The target is a bacterial tRNA-specific adenosine deaminase, an enzyme that converts adenosine to inosine in transfer RNA. The site is a helix with exposed alanines, flanked by a proline-rich stretch on one side and a strand and charged loop on the other.

Target sequence: MTRDPLRYPTPALDEAYVRAALAAADAADPRDVPVGAVVFDAEGRELARAANAREATGDPTAHAEILALRRAAQVAGDGWRLTDATLAVTLEPCTMCAGALVLARVRRLVFGAWEPKTGAVGSLWDVVRDRRLNHRPEVRGGVLESECAARLDAFFRTQRP

Starting nanobody: QVQLQESGGGLVQAGGSLRLSCAASGSISSIRVVTWYRQAPGKQREWVATMINGGPLLYASSVEGRFTLSRDNAKNTVYLQMNSLKPEDTAVYYCNLDRGALEYWGQGTQVTVSS

This is the structural model for those sequences.
């Protein structure tokens, strides 16, 4: 049966998830880099969403992924675990967020733009697929890469003279 | 086996409305994602709107506030209500249905918005 998105991911599903993350990025404070993240359950239902909020909150850990994971865990009903969830995010997770999604036992990570300087899912290094880990998500990067990158570029062009 | 049919296109004056339908037939247990695309002559196909089953409705910025997705699960049909139509909305509209391991495309329906 083809009921479970996590067993049969497709380009269309991954694109839809990243488009939801792009929409979530619009909630970012104008001072924050507009990264969006959404957590979906195994049936495609949205458990939580967030935008980057580091500047808005003065919290150095308030990345979109961290906020979305924390909120999703509160509603998923499995303690702290997100074992059947997909995390969708507009930008490759940094080391902090990549570690967090592994610890949350996220089943699948889908992300948009690559981040050469700080990306921890293959760009700078890869902290989610090391064979020594107790948990390793499935990963697809570069989904709607041009659209995700353009959103960030537009922010930097219009951020303060 | 799933077969898709789009309908509801046509000629309409600027400011008018149309409702497109994307109807699925055959045996399906669930629809995960429905996406509408459009393609004007000489242009690349562009994303219009996406419905994730049980999840959010998503719209391109060019149509947000004017177009609305809805769904009738009993009929396996998704609707795209298009209001306040503009000449730049002229295109062939396609629906794409994702169900598990397979994607399905319709043949397209022409929408022409005259000024």
């Amino acid at each position: 049966m083809t009921r479970d998105p996590l067993r049969y991911p497709t380009p269309a599903l991954d694109e839809a998830y990243v488009r939801a993350a792009l929409a979530a990025a619009d909630a970012a404070d104008p001072r924050d880099v507009p990264v969006g993240a959404v957590v979906f359950d195994a049936e495609g239902r949205e458990l939580a969403r967030a935008a980057n909020a580091r500047e808005a909150t003065g919290d150095p850990t308030a990345h979109a992924e961290i906020l979305a994971l924390r909120r999703a865990a509160q509603v998923a009903g499995d303690g702290w675990r997100l074992t059947d969830a997909t995390l969708a995010v507009t930008l490759e997770p940094c080391t902090m967020c990549a570690g967090a999604l592994v610890l949350a036992r996220v089943r699948r990570l889908v992300f948009g733009a690559w981040e050469p300087k700080t990306g921890a899912v293959g760009s700078l290094w890869d902290v989610v697929r090391d064979r020594r880990l107790n948990h390793r998500p499935e990963v697809r990067g570069g989904v709607l890469e041009s659209e995700c990158a353009a959103r960030l570029d537009a922010f930097f062009r219009t951020q303060r003279p | 086996q799933v077969q898709l049919q789009e309908s509801g296109g046509g000629l309409v004056q600027a400011g008018g409305s149309l409702r497109l339908s994307c109807a699925a037939s055959g045996s399906i247990s669930s629809i995960r994602v429905v996406t509408w695309y459009r393609q004007a002559p000489g242009k690349q196909r562009e994303w219009v709107a996406t419905m994730i089953n049980g999840g959010p409705l998503l719209y391109a910025s060019s149509v947000e506030g004017r177009f609305t997705l809805s769904r009738d699960n009993a009929k396996n049909t998704v609707y795209l209500q298009m209001n306040s139509l503009k000449p730049e909305d002229t295109a062939v509209y396609y629906c794409n249905l994702d169900r598990g391991a397979l994607e399905y495309w319709g043949q397209g329906t022409q929408v022409t918005v005259s000024s």

Numbering is sequential along each chain, not by antibody convention. Every structure and binding outcome here is computed, and nothing is measured. Each step mutates the reference, the best design so far, beginning with the starting nanobody.

## Step 1: G55T and N96H

Are G55T and N96H predicted to let the binder engage the target more strongly?

Result: No, less strongly, so both are dropped. Both positions only graze the target, before and after. Elsewhere, binder Asn53 gains a hydrogen bond to target Glu43's backbone, while binder Arg32 loses one to target Thr10. This exchange does not clearly explain the decline.

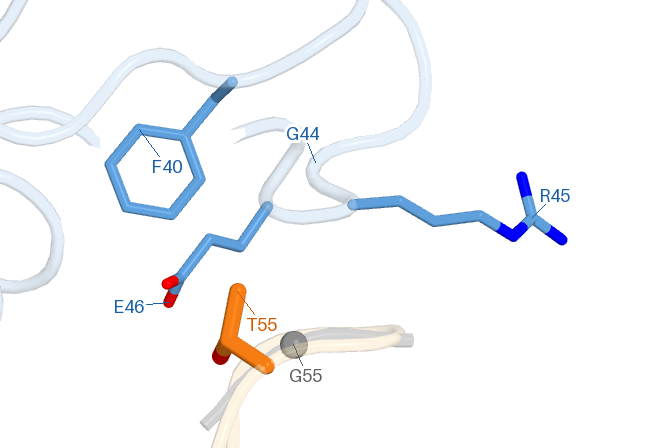
G55T beside target Phe40, Gly44, Arg45 and Glu46, with the old side chain gray, the new one orange and target residues blue. Throughout, dashed lines are the polar contacts of just the one model drawn; only those that persist from model to model count as bonds in the text.

## Step 2: I52F

Does I52F, in CDR2, leave the modelled target bound more firmly than the reference does?

Result: Yes, more firmly, and Phe52 is kept. Binder Ile52 lies against target Ala16, Tyr17, Phe40 and Gly44; phenylalanine trades Gly44 for Ala20. Its flat ring probably covers the small alanines better while meeting aromatic neighbours. The pose shifts: binder Arg32 and Asn53 engage the target's Glu43 loop, while Arg32 and Asp98 give up some contact around target Thr10.

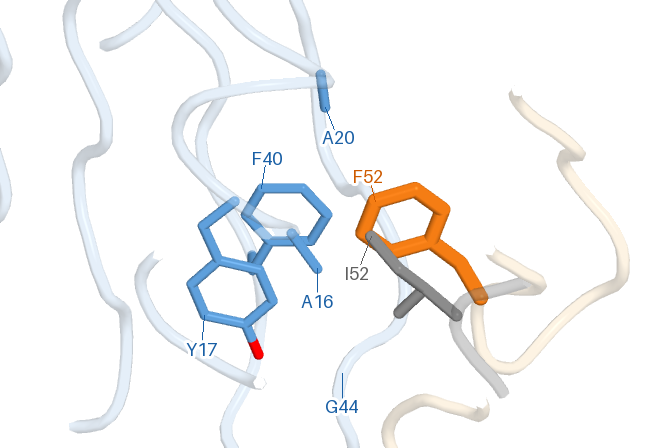
I52F among target Ala16, Tyr17, Ala20, Phe40 and Gly44.

## Step 3: I31A and A101G

What is the predicted binding consequence of I31A with A101G?

Result: Enhanced binding, and both carry forward. Binder position 31 loses its faint contact with target Glu43. Position 101 in CDR3, previously clear of the target, now brushes its N-terminal stretch, including Pro5, Tyr8 and Thr10. Glycine may let the loop settle closer, but neither mutation can be credited alone.

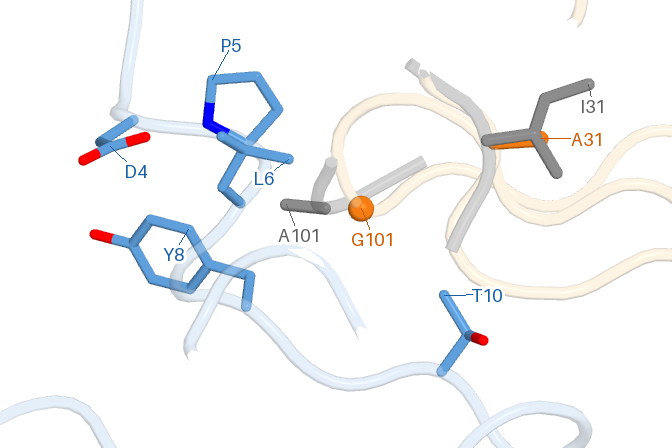
A101G and I31A with target Asp4, Pro5, Leu6, Tyr8 and Thr10.

## Step 4: F52I

With F52I, does predicted binding drop?

Result: Yes, it drops, so Phe52 stays. Binder Ile52 retains target Ala16 and Phe40 but misses Tyr17 and Ala20, and neighbouring Asn53 loses its hydrogen bond to the target's Glu43 backbone. Isolated substitutions in both directions now favor the ring over the smaller, branched side chain.

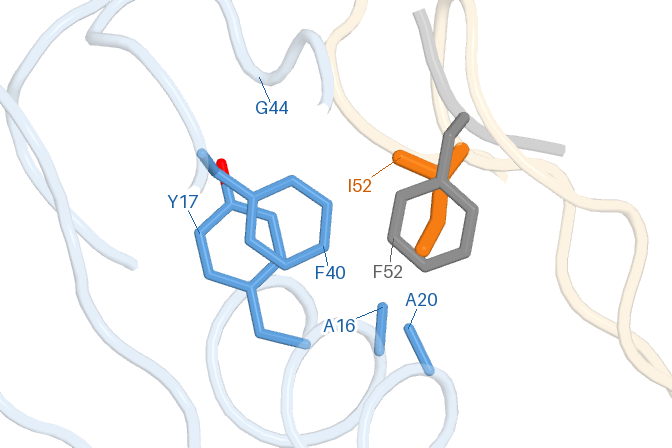
F52I among target Ala16, Tyr17, Ala20, Phe40 and Gly44.

## Step 5: F52W and E103F

Is any binding penalty expected from F52W with E103F?

Result: Yes, a large one, and the reference stands. The variant cannot be placed reliably, so its contacts are unknown. Tryptophan may be too bulky for Phe52's niche. Phenylalanine also lacks the side chain with which binder Glu103 lies against target Thr10 and hydrogen-bonds to the Ala12 backbone. Either could be responsible.

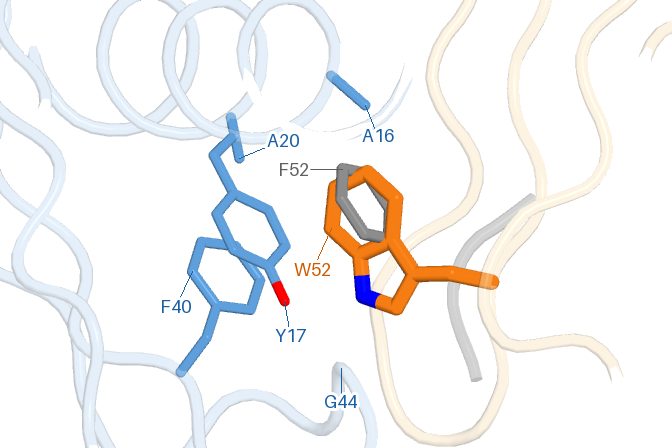
F52W, laid onto the reference pose, with target Ala16, Tyr17, Ala20, Phe40 and Gly44.

## Step 6: D98G and G101N

Will D98G and G101N strengthen the modelled engagement?

Result: No, it is far weaker, and neither is kept. Binder Asp98 hydrogen-bonds to target Thr10 and rests against Leu13, while Gly101 skims the N-terminal stretch. Neither replacement holds a steady contact. The pose shifts, with binder Tyr37 reaching target Ala12 and binder Val33 leaving target Ala16. CDR3 has plausibly lost an anchor.

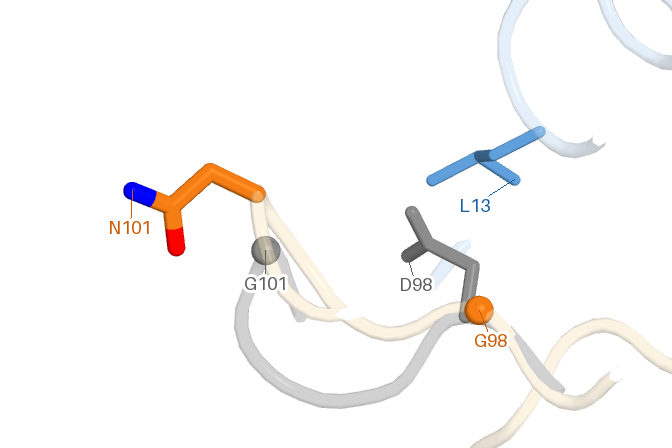
G101N and D98G near target Leu13, with the old binder laid onto the new pose.

## Step 7: R32Y and N53D

Do R32Y and N53D give a firmer predicted hold than the reference?

Result: No, a far looser one, so both are discarded. Binder Arg32 spans target Leu13, Glu43 and Gly44, whereas tyrosine finds no steady partner. Binder Asp53 forms a salt bridge with target Arg45 but gives up asparagine's hydrogen bond to the Glu43 backbone, and the pose moves. A new salt bridge need not repay the contacts lost around it.

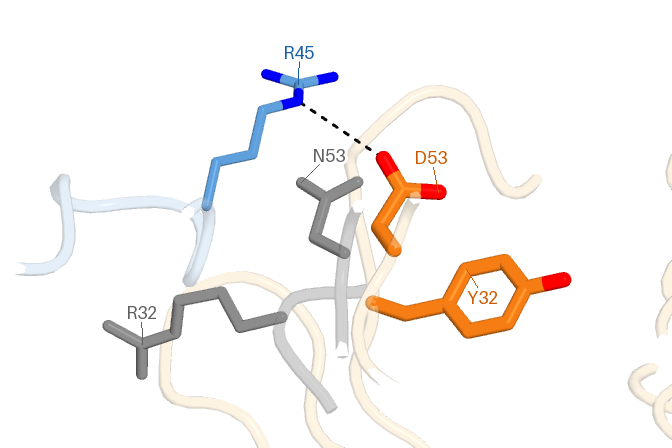
R32Y and N53D near target Arg45, with the old binder laid onto the new pose.

## Step 8: V33P

What does V33P, in CDR1, do to computed binding?

Result: It greatly reduces binding, and Val33 stays. Valine and proline both sit against target Leu13 and Ala16, so the contacts do not explain this. Proline restricts the backbone and lacks an amide hydrogen, which may strain the binder where CDR1 enters a strand.

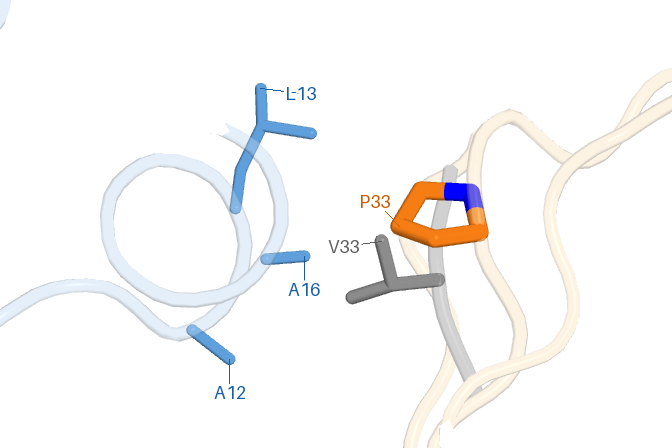
V33P facing target Ala12, Leu13 and Ala16.

## Step 9: N53G and L102R

Does predicted binding fall with N53G and L102R?

Result: No, it holds about steady, and the reference is unchanged. Glycine gives up binder Asn53's hydrogen bond to target Glu43 and its contact with Gly44 and Arg45. Binder Leu102 grazes target Arg3 and Thr10, and arginine only Thr10. Either Asn53 contributes little, or Arg102 offsets its loss.

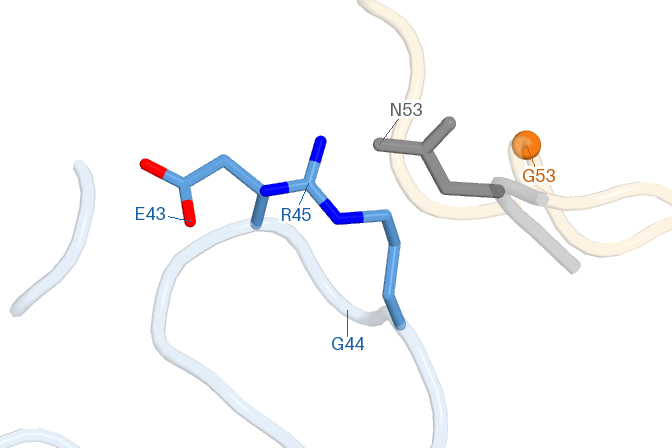
N53G beside target Glu43, Gly44 and Arg45.

## Step 10: F52S and L58A

Do F52S and L58A carry a predicted binding penalty?

Result: Yes, a heavy one, and both are dropped. No dependable binding arrangement emerges. In the reference, binder Phe52 covers the patch around target Ala16 and Phe40, and binder Leu58 lies along target Arg19 and Ala20. Shrinking both probably removes much of the interface's hydrophobic core.

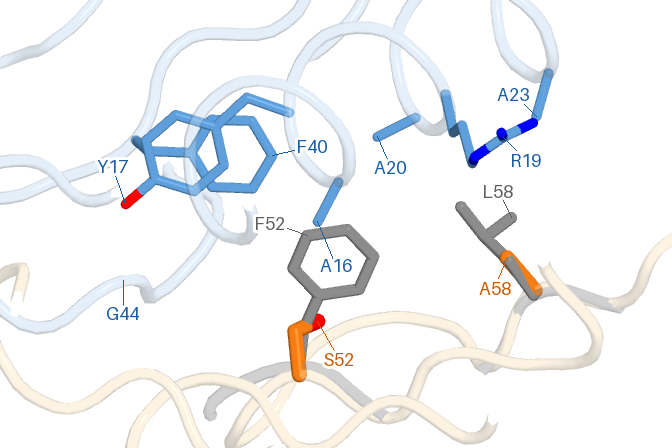
F52S and L58A, laid onto the reference pose, with target Ala16, Tyr17, Arg19, Ala20, Ala23 and Phe40.

## Step 11: D98L

Is D98L expected to make the binder engage more strongly?

Result: No, far less strongly, so Asp98 stays. Leucine touches target Ala12 and Leu13, but its side chain cannot make aspartate's hydrogen bond to Thr10. Binder Val33 and Asn53 also lose contacts, although Arg32 gains a bond to target Ala42's backbone. This lone mutation suggests, consistent with step 6, that position 98 needs a polar partner for Thr10.

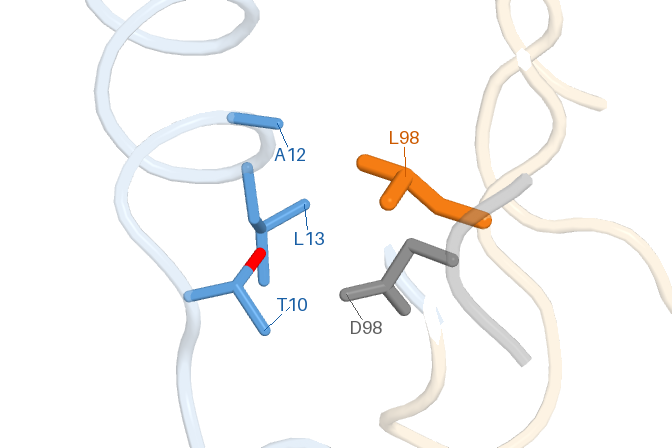
D98L beside target Thr10, Ala12 and Leu13.

## Step 12: P56T and L102R

With P56T and L102R, is the modelled target held more firmly?

Result: Yes, more firmly, and both join the reference. Binder Pro56 has no steady contact, whereas threonine brings a hydroxyl and hydrogen-bonds to target Glu46. Binder Arg102 again merely brushes target Thr10. The new bond is an appealing explanation, but neither mutation is tested alone.

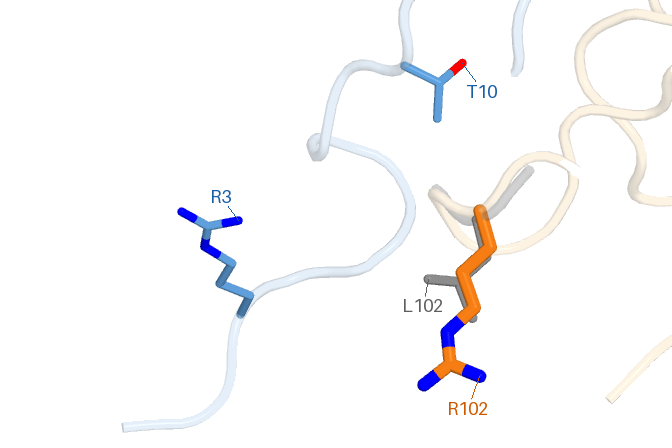
L102R near target Arg3 and Thr10.

## Step 13: R32Q and E103D

What follows for predicted binding from R32Q with E103D?

Result: Reduced binding, so neither is kept. Binder Gln32 still touches target Glu43 and Gly44 but loses arginine's contact with Leu13 and hydrogen bond to the Tyr8 backbone. Binder Asp103 loses glutamate's bond to the target's Ala12 backbone. The pose shifts, and binder Asp98 no longer bonds to target Thr10. Both replacements are shorter, so reach may matter.

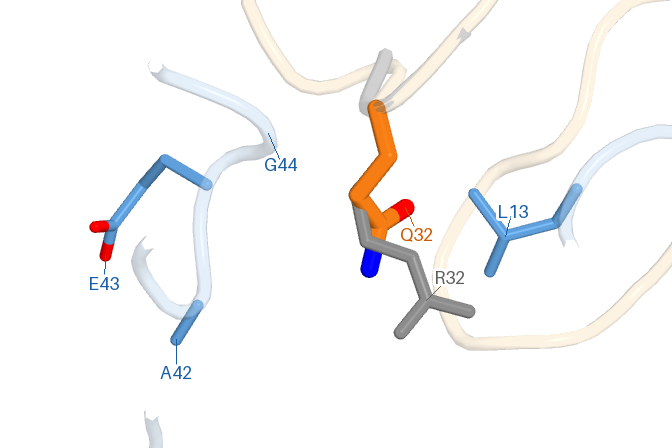
R32Q with target Leu13, Ala42, Glu43 and Gly44, the old binder laid onto the new pose.

## Step 14: T50L and G100L

Does computed binding drop with T50L and G100L?

Result: No, it stays about level, and the reference remains. Binder Leu50 presses against target Ala16, which threonine only grazes. Binder Leu100 meets target Leu6, whereas glycine just brushes Pro5. The added hydrophobic contact brings no net predicted gain, for reasons the contacts do not reveal.

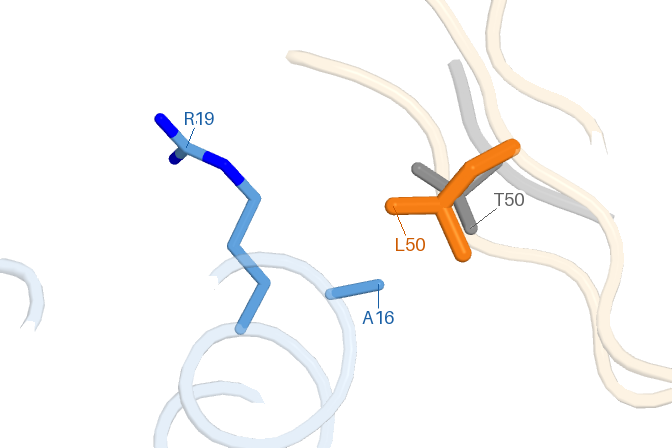
T50L near target Ala16 and Arg19.

## Step 15: T50M and F52R

Is there a predicted penalty for T50M with F52R?

Result: Yes, a severe one, and both are rejected. The variant's placement is too uncertain to give contacts. Arginine would put a charge into the largely nonpolar patch that binder Phe52 fills, a plausible cause. Methionine might also crowd target Ala16, which Thr50 only skims.

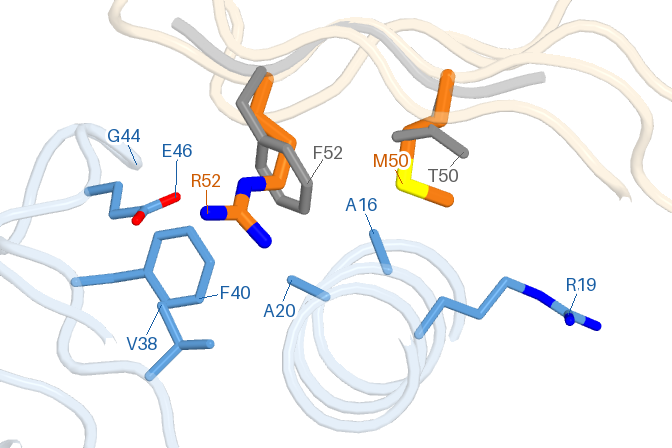
F52R and T50M, laid onto the reference pose, with target Ala16, Arg19, Ala20, Phe40 and Glu46.

## What this target wants

The best design is the reference from step 12, carrying I31A, I52F, P56T, A101G and L102R. Its interface is modelled confidently, and it is predicted to bind far better than the start.

Final nanobody: QVQLQESGGGLVQAGGSLRLSCAASGSISSARVVTWYRQAPGKQREWVATMFNGGTLLYASSVEGRFTLSRDNAKNTVYLQMNSLKPEDTAVYYCNLDRGGREYWGQGTQVTVSS

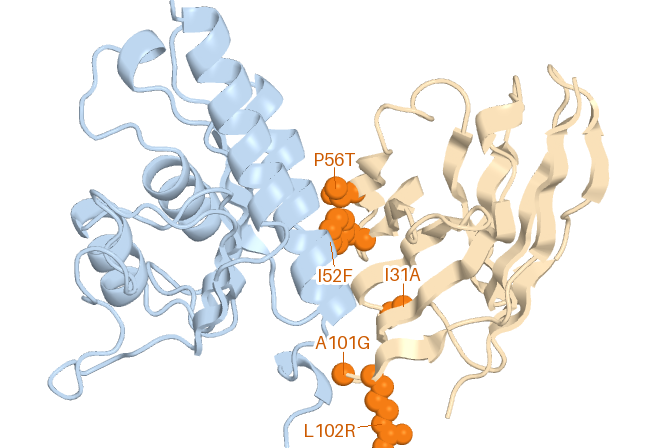
The whole final complex, with the target pale blue, the binder pale orange and side chains that differ from the start as orange spheres.

The predictions favor a hydrophobic centre. Binder Phe52 covers target Ala16, Tyr17, Ala20 and Phe40. Beside it, binder Leu58 and Trp47 lie along target Arg19, and binder Val33 meets target Leu13.

Around that centre, they favor polar side chains of suitable reach: binder Asp98 for target Thr10, Arg32 for the Tyr8 backbone, Glu103 for the Ala12 backbone and Thr56 for Glu46. Only Asp98 among these is tested alone. Small residues at binder positions 31 and 101 help as a pair, while Asn53 may be dispensable.

The predictions count most directly against isoleucine at binder position 52, proline at 33 and leucine at 98. Paired mutations also warn against tryptophan, serine or arginine at 52, and against replacing Arg32 or Glu103. An extra contact is no assurance of better predicted binding, especially when it displaces an existing one.